Minibinder variants against a rosid histidine-containing phosphotransfer protein

The target was a histidine-containing phosphotransfer protein from rosids: MALPSLKAQLNNSVQSMFDEGMLDSQFAQIQALQDESNPNFIAEVITSFCTDAERIITELSKNMTQQNVNFSNLESCVHQLKGSSSSIGAQRLKLACADLQQAFDDQNKAGCLQALNIITREYFLLRGKFETLIQLEKRILAIEAKQQQQSSYHAAGSI

The starting minibinder was: PLSPEEEEAREPLKQIAMSEARKIVLALVTGRVSDKRRKRLEARLAELFRYLYNNFGITPEEALA

Predicted structure:
């Protein structure tokens, strides 16, 4: 696949996430920090987020299935996930975290389980989109590195 | 206002941005960059400092400390 087509796919994938409300302007700020001096910056940010989010969601799920629910731990996990989601610009996931917080405040266990299910679904939708984004970036970087290597070789060979 | 847990959850992104800024400063200090690359690195560093200040209240001095 040609480089312009891959770049168009990447742009369309990211724009789709903005259009659906999955991402907000916080993510756009992070995108603006990446350039050729560290082309893996976004992938590093996304990987760090996903690692933390999966740890937190696992802890939430484990806690919600216990007979004696530790509400202090659950509240802490929700705040952590909401903060992490806000920092990367994961708008839909952040809003789902707020819904779980409201269910905690309402002492509504059925509501908490429903909200956790929504958080889990929203996270894995987001992760799937992020995985696509990272794979497209990897392919683009590989082609650009090959083209740069070929350019440097031709320049050196001329002299 | 963010809870302590919400603020702590932002720490990884702050540290990634600070680490990147420190890497750029190291590259500029070693003096091993072309004028074109120096201009690009300085522009990127300015964007990182702006991001850190706007989102975390971190000054350039604090980011490099």
């Amino acid at each position: 696949m040609a480089l312009p087509s891959l770049k168009a796919q990447l742009n369309n994938s990211v724009q789709s996430m903005f259009d659906e409300g999955m991402l907000d302007s916080q993510f756009a700020q992070i995108q603006a920090l990446q350039d050729e001096s560290n082309p893996n910056f976004i992938a590093e940010v996304i990987t760090s987020f996903c690692t933390d989010a999966e740890r937190i969601i696992t802890e939430l799920s484990k806690n919600m299935t216990q007979q004696n629910v530790n509400f202090s731990n659950l509240e802490s996990c929700v705040h952590q996930l909401k903060g992490s989601s806000s920092s990367i610009g994961a708008q839909r996931l952040k809003l789902a975290c707020a819904d779980l917080q409201q269910a905690f405040d309402d002492q509504n266990k059925a509501g908490c389980l429903q909200a956790l299910n929504i958080i889990t679904r929203e996270y894995f939708l987001l992760r799937g989109k992020f995985e696509t984004l990272i794979q497209l970036e990897k392919r683009i970087l590989a082609i650009e590195a090959k083209q740069q290597q070929q350019s440097s070789y031709h320049a050196a060979g001329s002299i | 206002p963010l809870s302590p847990e919400e603020e702590e959850a932002r720490e990884p992104l702050k540290q990634i941005a600070m680490s990147e800024a420190r890497k750029i400063v190291l590259a500029l200090v070693t003096g091993r960059v072309s004028d074109k690359r120096r201009k690009r690195l300085e522009a990127r560093l300015a964007e990182l400092f702006r991001y850190l200040y706007n989102n975390f209240g971190i000054t350039p001095e604090e980011a490099l400390a």

All structures and binding effects described here were computed, not measured.

The first candidate, p.Arg40Asn in the binder's second helix, was predicted to destabilize the complex. Arg40 had rested against target Glu36 and formed a salt bridge with it. The shorter, neutral asparagine only grazed target Asp35 and Glu36, suggesting that this acidic loop called for a long, positively charged partner.

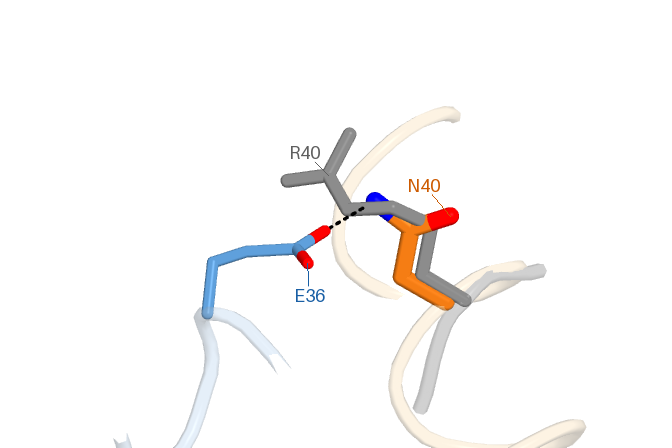
The p.Arg40Asn swap beside target Glu36, with the old side chain in gray, the new one in orange and the target in blue. These views use one predicted model apiece and draw its polar contacts as dashes; only those that persist from model to model count as bonds in the text.

Farther along that helix, p.Asn55Thr had a negative predicted effect. Hydrogen bonds from Asn55 to target Gln26 and Gln29 gave way to faint contact, probably because the threonine hydroxyl could not reach as far as the amide.

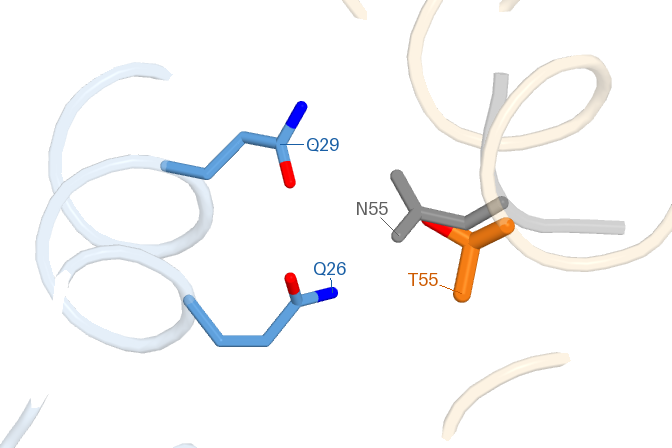
The p.Asn55Thr swap with target Gln26 and Gln29.

Near the start of the first helix, p.Glu5Pro was predicted to stabilize the complex and was carried forward. Proline lay against target Ser76 and His79 as glutamate had, while binder Glu6 gained a hydrogen bond to His79. Proline often suits a helix's first turn, and its rigidity may have helped position its neighbor.

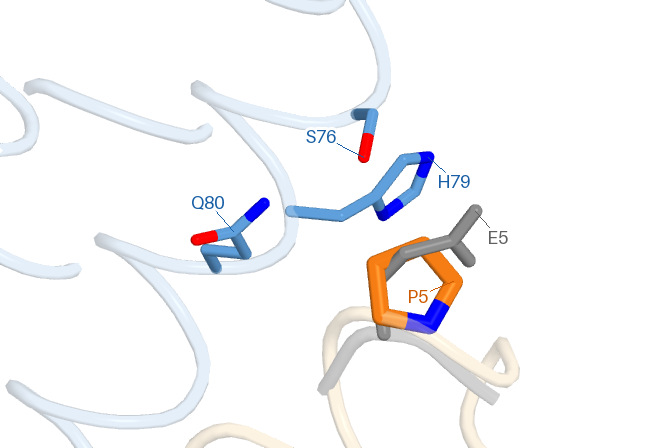
The p.Glu5Pro swap with target Ser76, His79 and Gln80.

For p.Leu13Val in the first helix, the predicted effect was strongly negative. Leucine had nestled against target Ile30, Val45 and Ser87, whereas valine reached only Ser87, apparently too short for the hydrophobic patch. Binder Glu6 also lost its hydrogen bond to target His79, and binder Ile16 its contact with target Glu44.

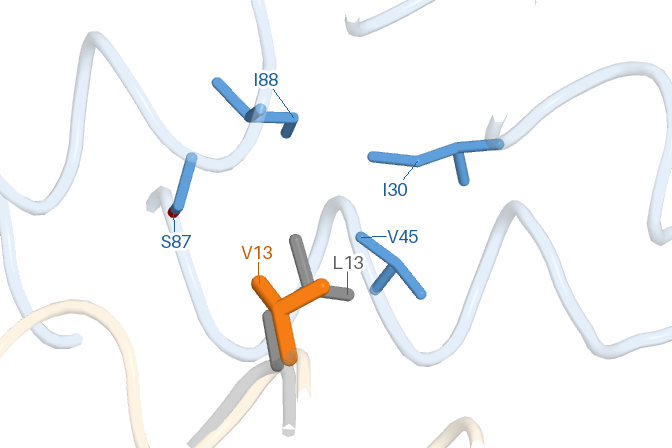
The p.Leu13Val swap with target Ile30, Val45, Ser87 and Ile88.

With a swap in each helix, p.Glu6Tyr/p.Arg44Lys was predicted to destabilize the complex greatly. Tyr6 left target His79 for Lys82, Gly83 and Ser86. Lys44 still touched target Asp35 and bonded to the backbone of target Ala32, but lacked arginine's salt bridge to Asp35 and its hydrogen bonds to target Ser37 and the Leu33 backbone. Either change could have been responsible.

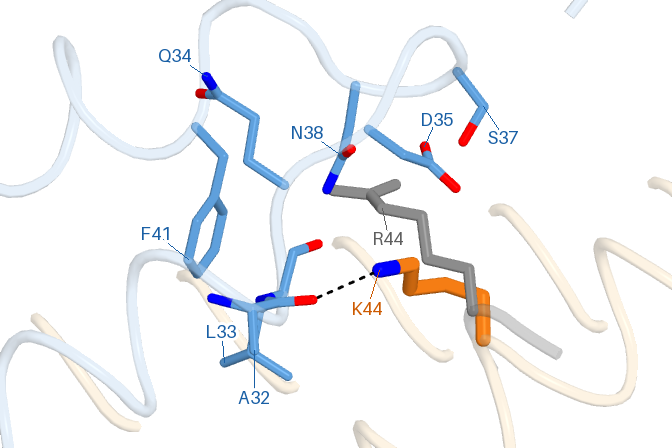
The p.Arg44Lys swap with target residues including Ala32, Leu33, Asp35 and Ser37.

Changing position 44 alone, p.Arg44Asn gave a negative predicted effect. Asparagine found no lasting contact with the target, and the binder adopted a different pose. Arginine's long, charged side chain, able to donate hydrogen bonds in several directions, probably helped anchor it at the target loop.

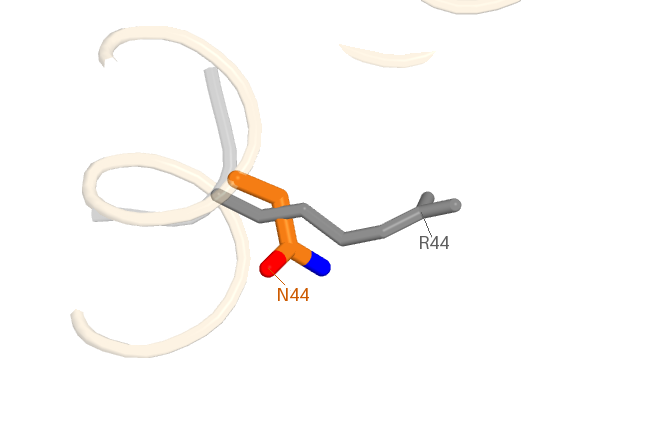
The p.Arg44Asn swap, with the old binder laid onto the new pose.

In the first helix, p.Ala9Gly had a positive predicted effect and joined Pro5 in the best design so far. Alanine had pressed against target Gln80, Gly83 and Ser84, which glycine merely brushed. Binder Arg10 gained contact with Gly83, although binder Ser3, Glu6 and Ile16 each gave up an interaction. Removing the methyl group may have let the helix settle more comfortably against the target.

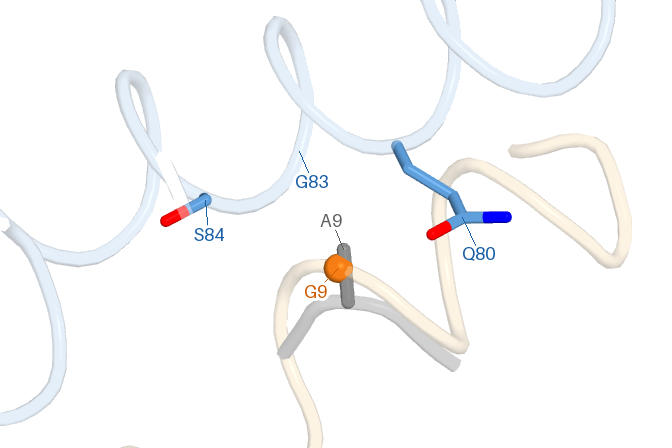
The p.Ala9Gly swap with target Gln80, Gly83 and Ser84.

The adjacent swap, p.Glu8Tyr, was predicted to destabilize the complex severely. Glutamate had hardly touched target Gln80, while tyrosine made fuller contact with it. The contacts did not explain the loss.

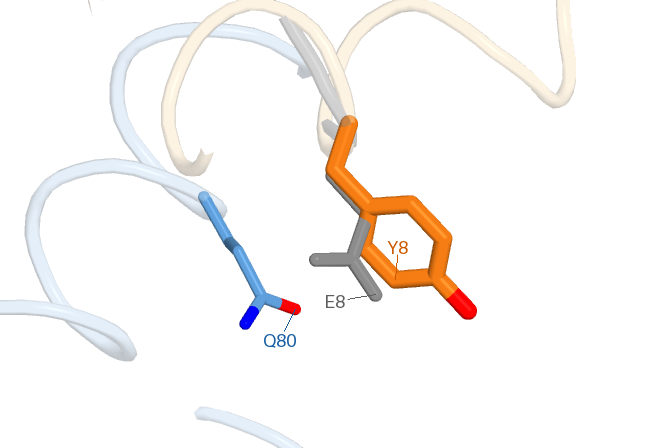
The p.Glu8Tyr swap with target Gln80.

The candidate p.Glu47Ala/p.Ile58Val, altering the second helix and the following loop, was predicted to stabilize the complex, and both swaps were kept. Position 47 skimmed target Leu33 before and after, and position 58 had no persistent target contact with either side chain. The gain had no evident cause at the interface and could not be assigned to one swap.

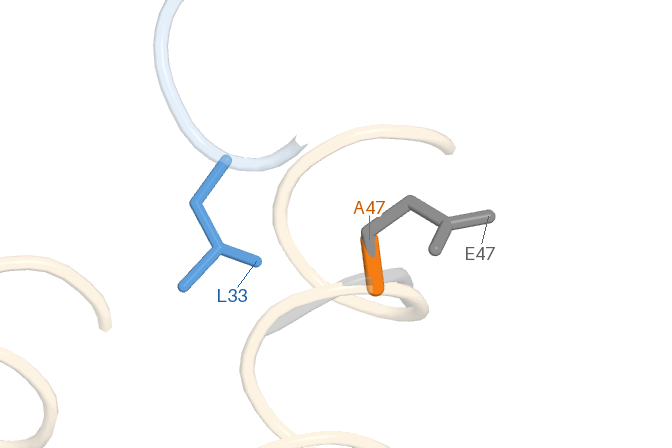
The p.Glu47Ala swap with target Leu33.

Back in the first helix, p.Glu8Asp/p.Arg10Ala had a large negative predicted effect. Position 8 stayed at the fringe of target Gln80, but alanine retained little of Arg10's packing against target Gly83 and Ser87. Binder Ser3, Pro5 and Arg40 also lost interactions. Removing the arginine was a plausible cause, though the pair did not isolate it.

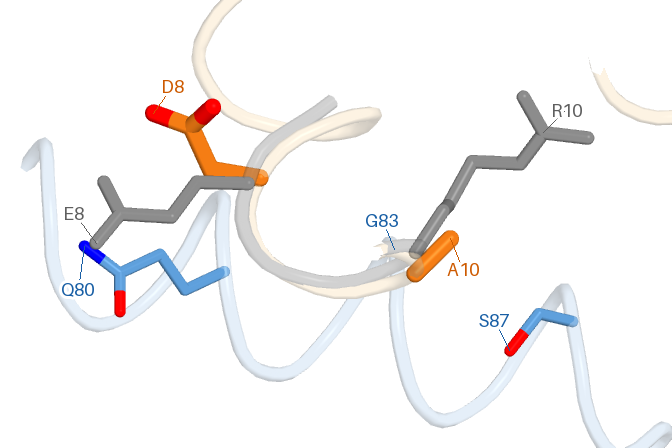
The p.Glu8Asp/p.Arg10Ala swaps with target Gln80, Gly83 and Ser87.

The predicted effect of p.Tyr51Leu in the second helix was negative. Tyrosine had covered target Gln29, Ile30 and Leu33, while leucine scarcely met the latter two. Hydrogen bonds from binder Ser3 to target His79 and from binder Asn55 to target Gln29 also disappeared. The broad ring seemed a better match for this surface.

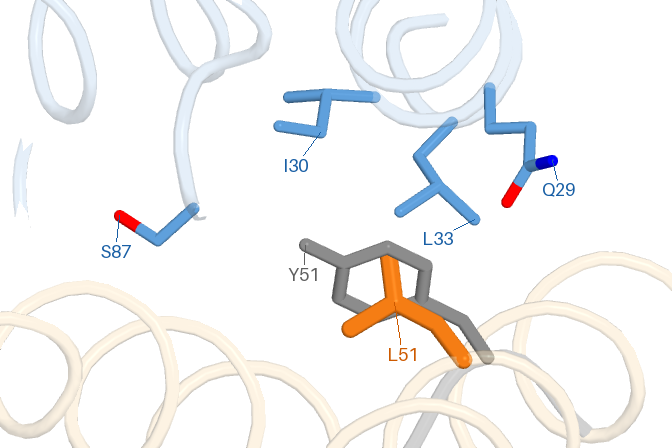
The p.Tyr51Leu swap with target Gln29, Ile30, Leu33 and Ser87.

The first-helix swap p.Glu20Leu was predicted to destabilize the complex. Glu20 had hydrogen-bonded to target Asn38 and leaned on it and Phe41, despite the nearby negative charge of target Glu44. Leucine held no consistent contact, and the binder docked differently. The polar interaction may have been worth more than relief from the repulsion.

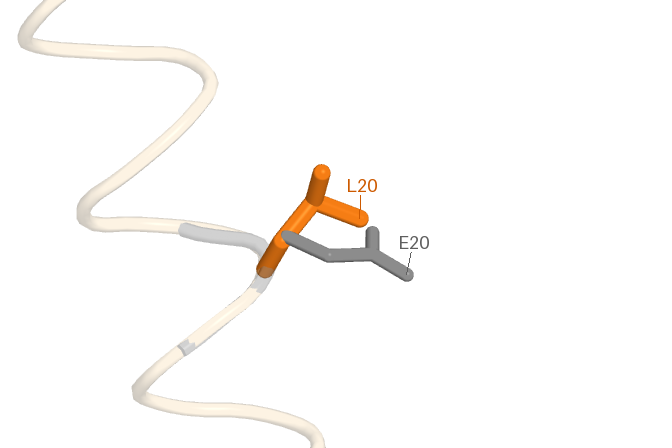
The p.Glu20Leu swap, with the old binder laid onto the new pose.

At the same position, p.Glu20Pro produced a strongly negative predicted effect. Proline still met target Asn38 and Phe41, but without the hydrogen bond. Binder Ile16 and Ala17 gained contacts, while binder Arg44 lost its hydrogen bonds to target Leu33 and Ser37. Unlike Pro5, this proline lay well inside the helix, where it probably strained the backbone.

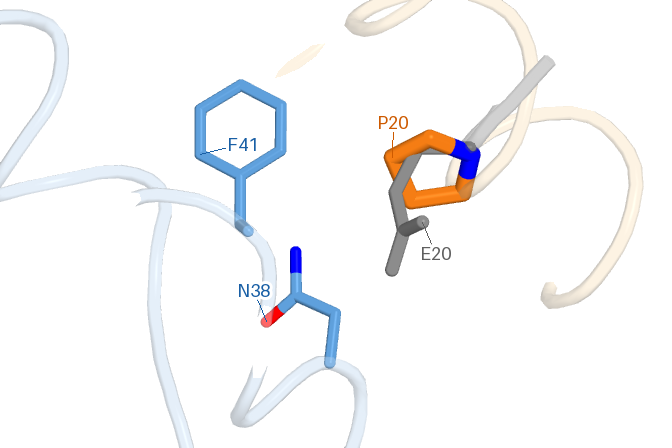
The p.Glu20Pro swap with target Asn38 and Phe41.

Together, p.Leu41Phe/p.Leu48Met in the second helix were predicted to destabilize the complex. Leu41 had lightly touched target Ser37, and Leu48 had sat against target Leu33. The binder took another pose, in which neither replacement reliably engaged the target. The new shapes may have fitted poorly, but their effects could not be separated.

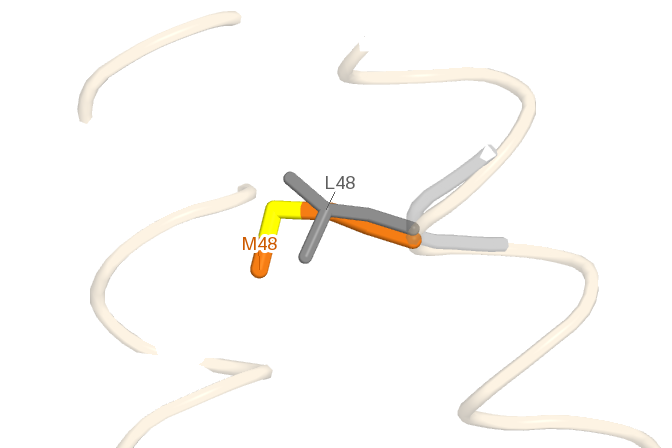
The p.Leu48Met swap, with the old binder laid onto the new pose.

With p.Tyr51Thr, the predicted effect was sharply negative. Threonine kept contact with target Leu33 but lost Gln29 and Ile30, and binder Asn55 again lost its hydrogen bond to Gln29. As with leucine, a smaller side chain apparently could not span the surface covered by the ring.

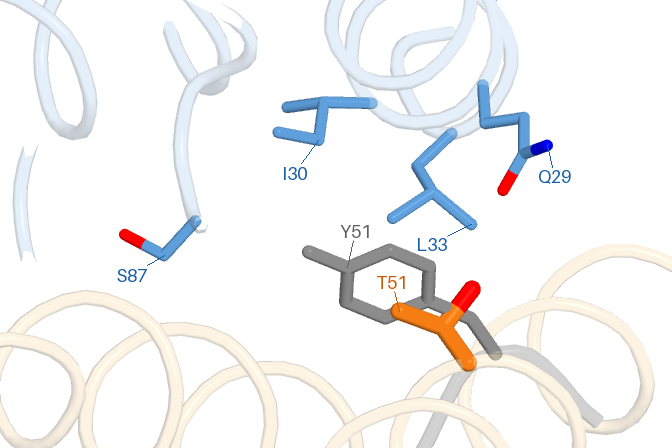
The p.Tyr51Thr swap with target Gln29, Ile30, Leu33 and Ser87.

The candidate p.Arg10Asn was predicted to destabilize the complex markedly. Arginine had lain along target Gly83 and Ser87, but the variant could not be placed reliably, leaving its contacts unknown. The result was consistent with a need for a long side chain here.

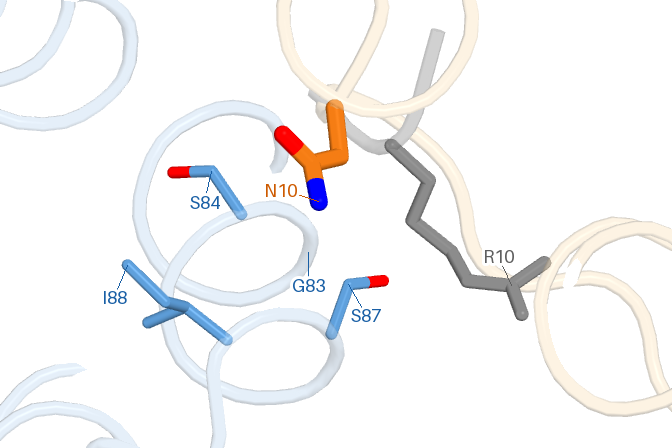
The p.Arg10Asn swap with target Gly83, Ser84, Ser87 and Ile88.

Spanning both helices, p.Ile16Ala/p.Arg40Glu had a strongly negative predicted effect. Alanine kept only a trace of Ile16's contact with target Phe41 and Val45, the salt bridge to target Glu36 vanished, and the binder shifted. Both lost hydrophobic packing and an acid facing an acidic loop could have contributed.

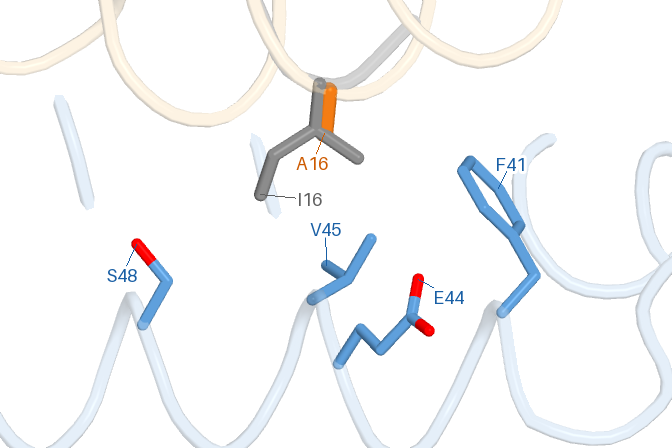
The p.Ile16Ala swap with target Phe41, Glu44, Val45 and Ser48.

The predicted effect of p.Ile16Leu was roughly neutral, so the best design so far retained isoleucine. Leucine held on to target Val45 but not Phe41, suggesting some tolerance for a hydrophobic side chain of similar size.

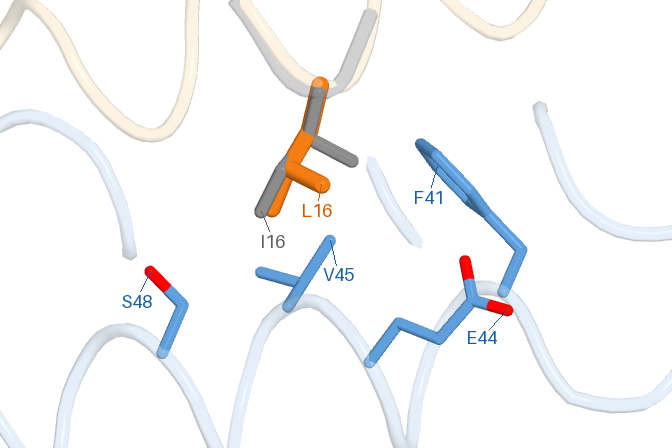
The p.Ile16Leu swap with target Phe41, Glu44, Val45 and Ser48.

The combination p.Gly9Ala/p.Arg40Glu was predicted to destabilize the complex greatly. Ala9 restored packing against target Gln80, Gly83 and Ser84, while Glu40 lost hold of target Glu36. Alanine had already fared worse than glycine, and the charge reversal probably added to the cost, though it was never tested alone.

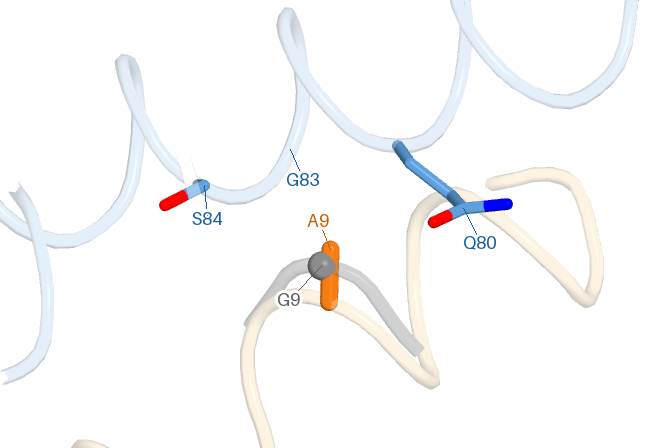
The p.Gly9Ala swap with target Gln80, Gly83 and Ser84.

The best design overall carried p.Glu5Pro/p.Ala9Gly/p.Glu47Ala/p.Ile58Val. Its interface was modelled with confidence, and its predicted binding was far better than that of the start.

Its sequence was: PLSPPEEEGREPLKQIAMSEARKIVLALVTGRVSDKRRKRLEARLAALFRYLYNNFGVTPEEALA

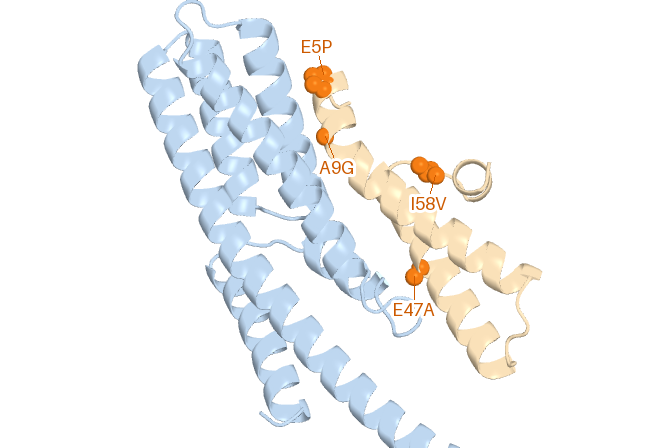
The final complex, with the target in pale blue, the binder in pale orange and side chains that differ from the start as orange spheres.

Along the binder's first helix, the predictions favored proline at position 5 beside target Ser76 and His79, glycine at 9 facing target Gly83, and a long arginine at 10 across Gly83 and Ser87. The target's hydrophobic patch of Ile30, Phe41 and Val45 was best served by leucine at 13 and isoleucine or leucine at 16, with glutamate at 20 bonding to target Asn38.

Along the second helix, they favored arginines at 40 and 44 for target Glu36 and Asp35, leucine at 48 and an aromatic tyrosine at 51 over target Leu33, and asparagine at 55 for target Gln26 and Gln29. Binder Ala47 and Val58 were supported only as a pair. The predictions argued against shortening the main contact side chains, removing positive charge opposite the acidic loop, placing tyrosine at 8, or putting proline in the middle of the first helix.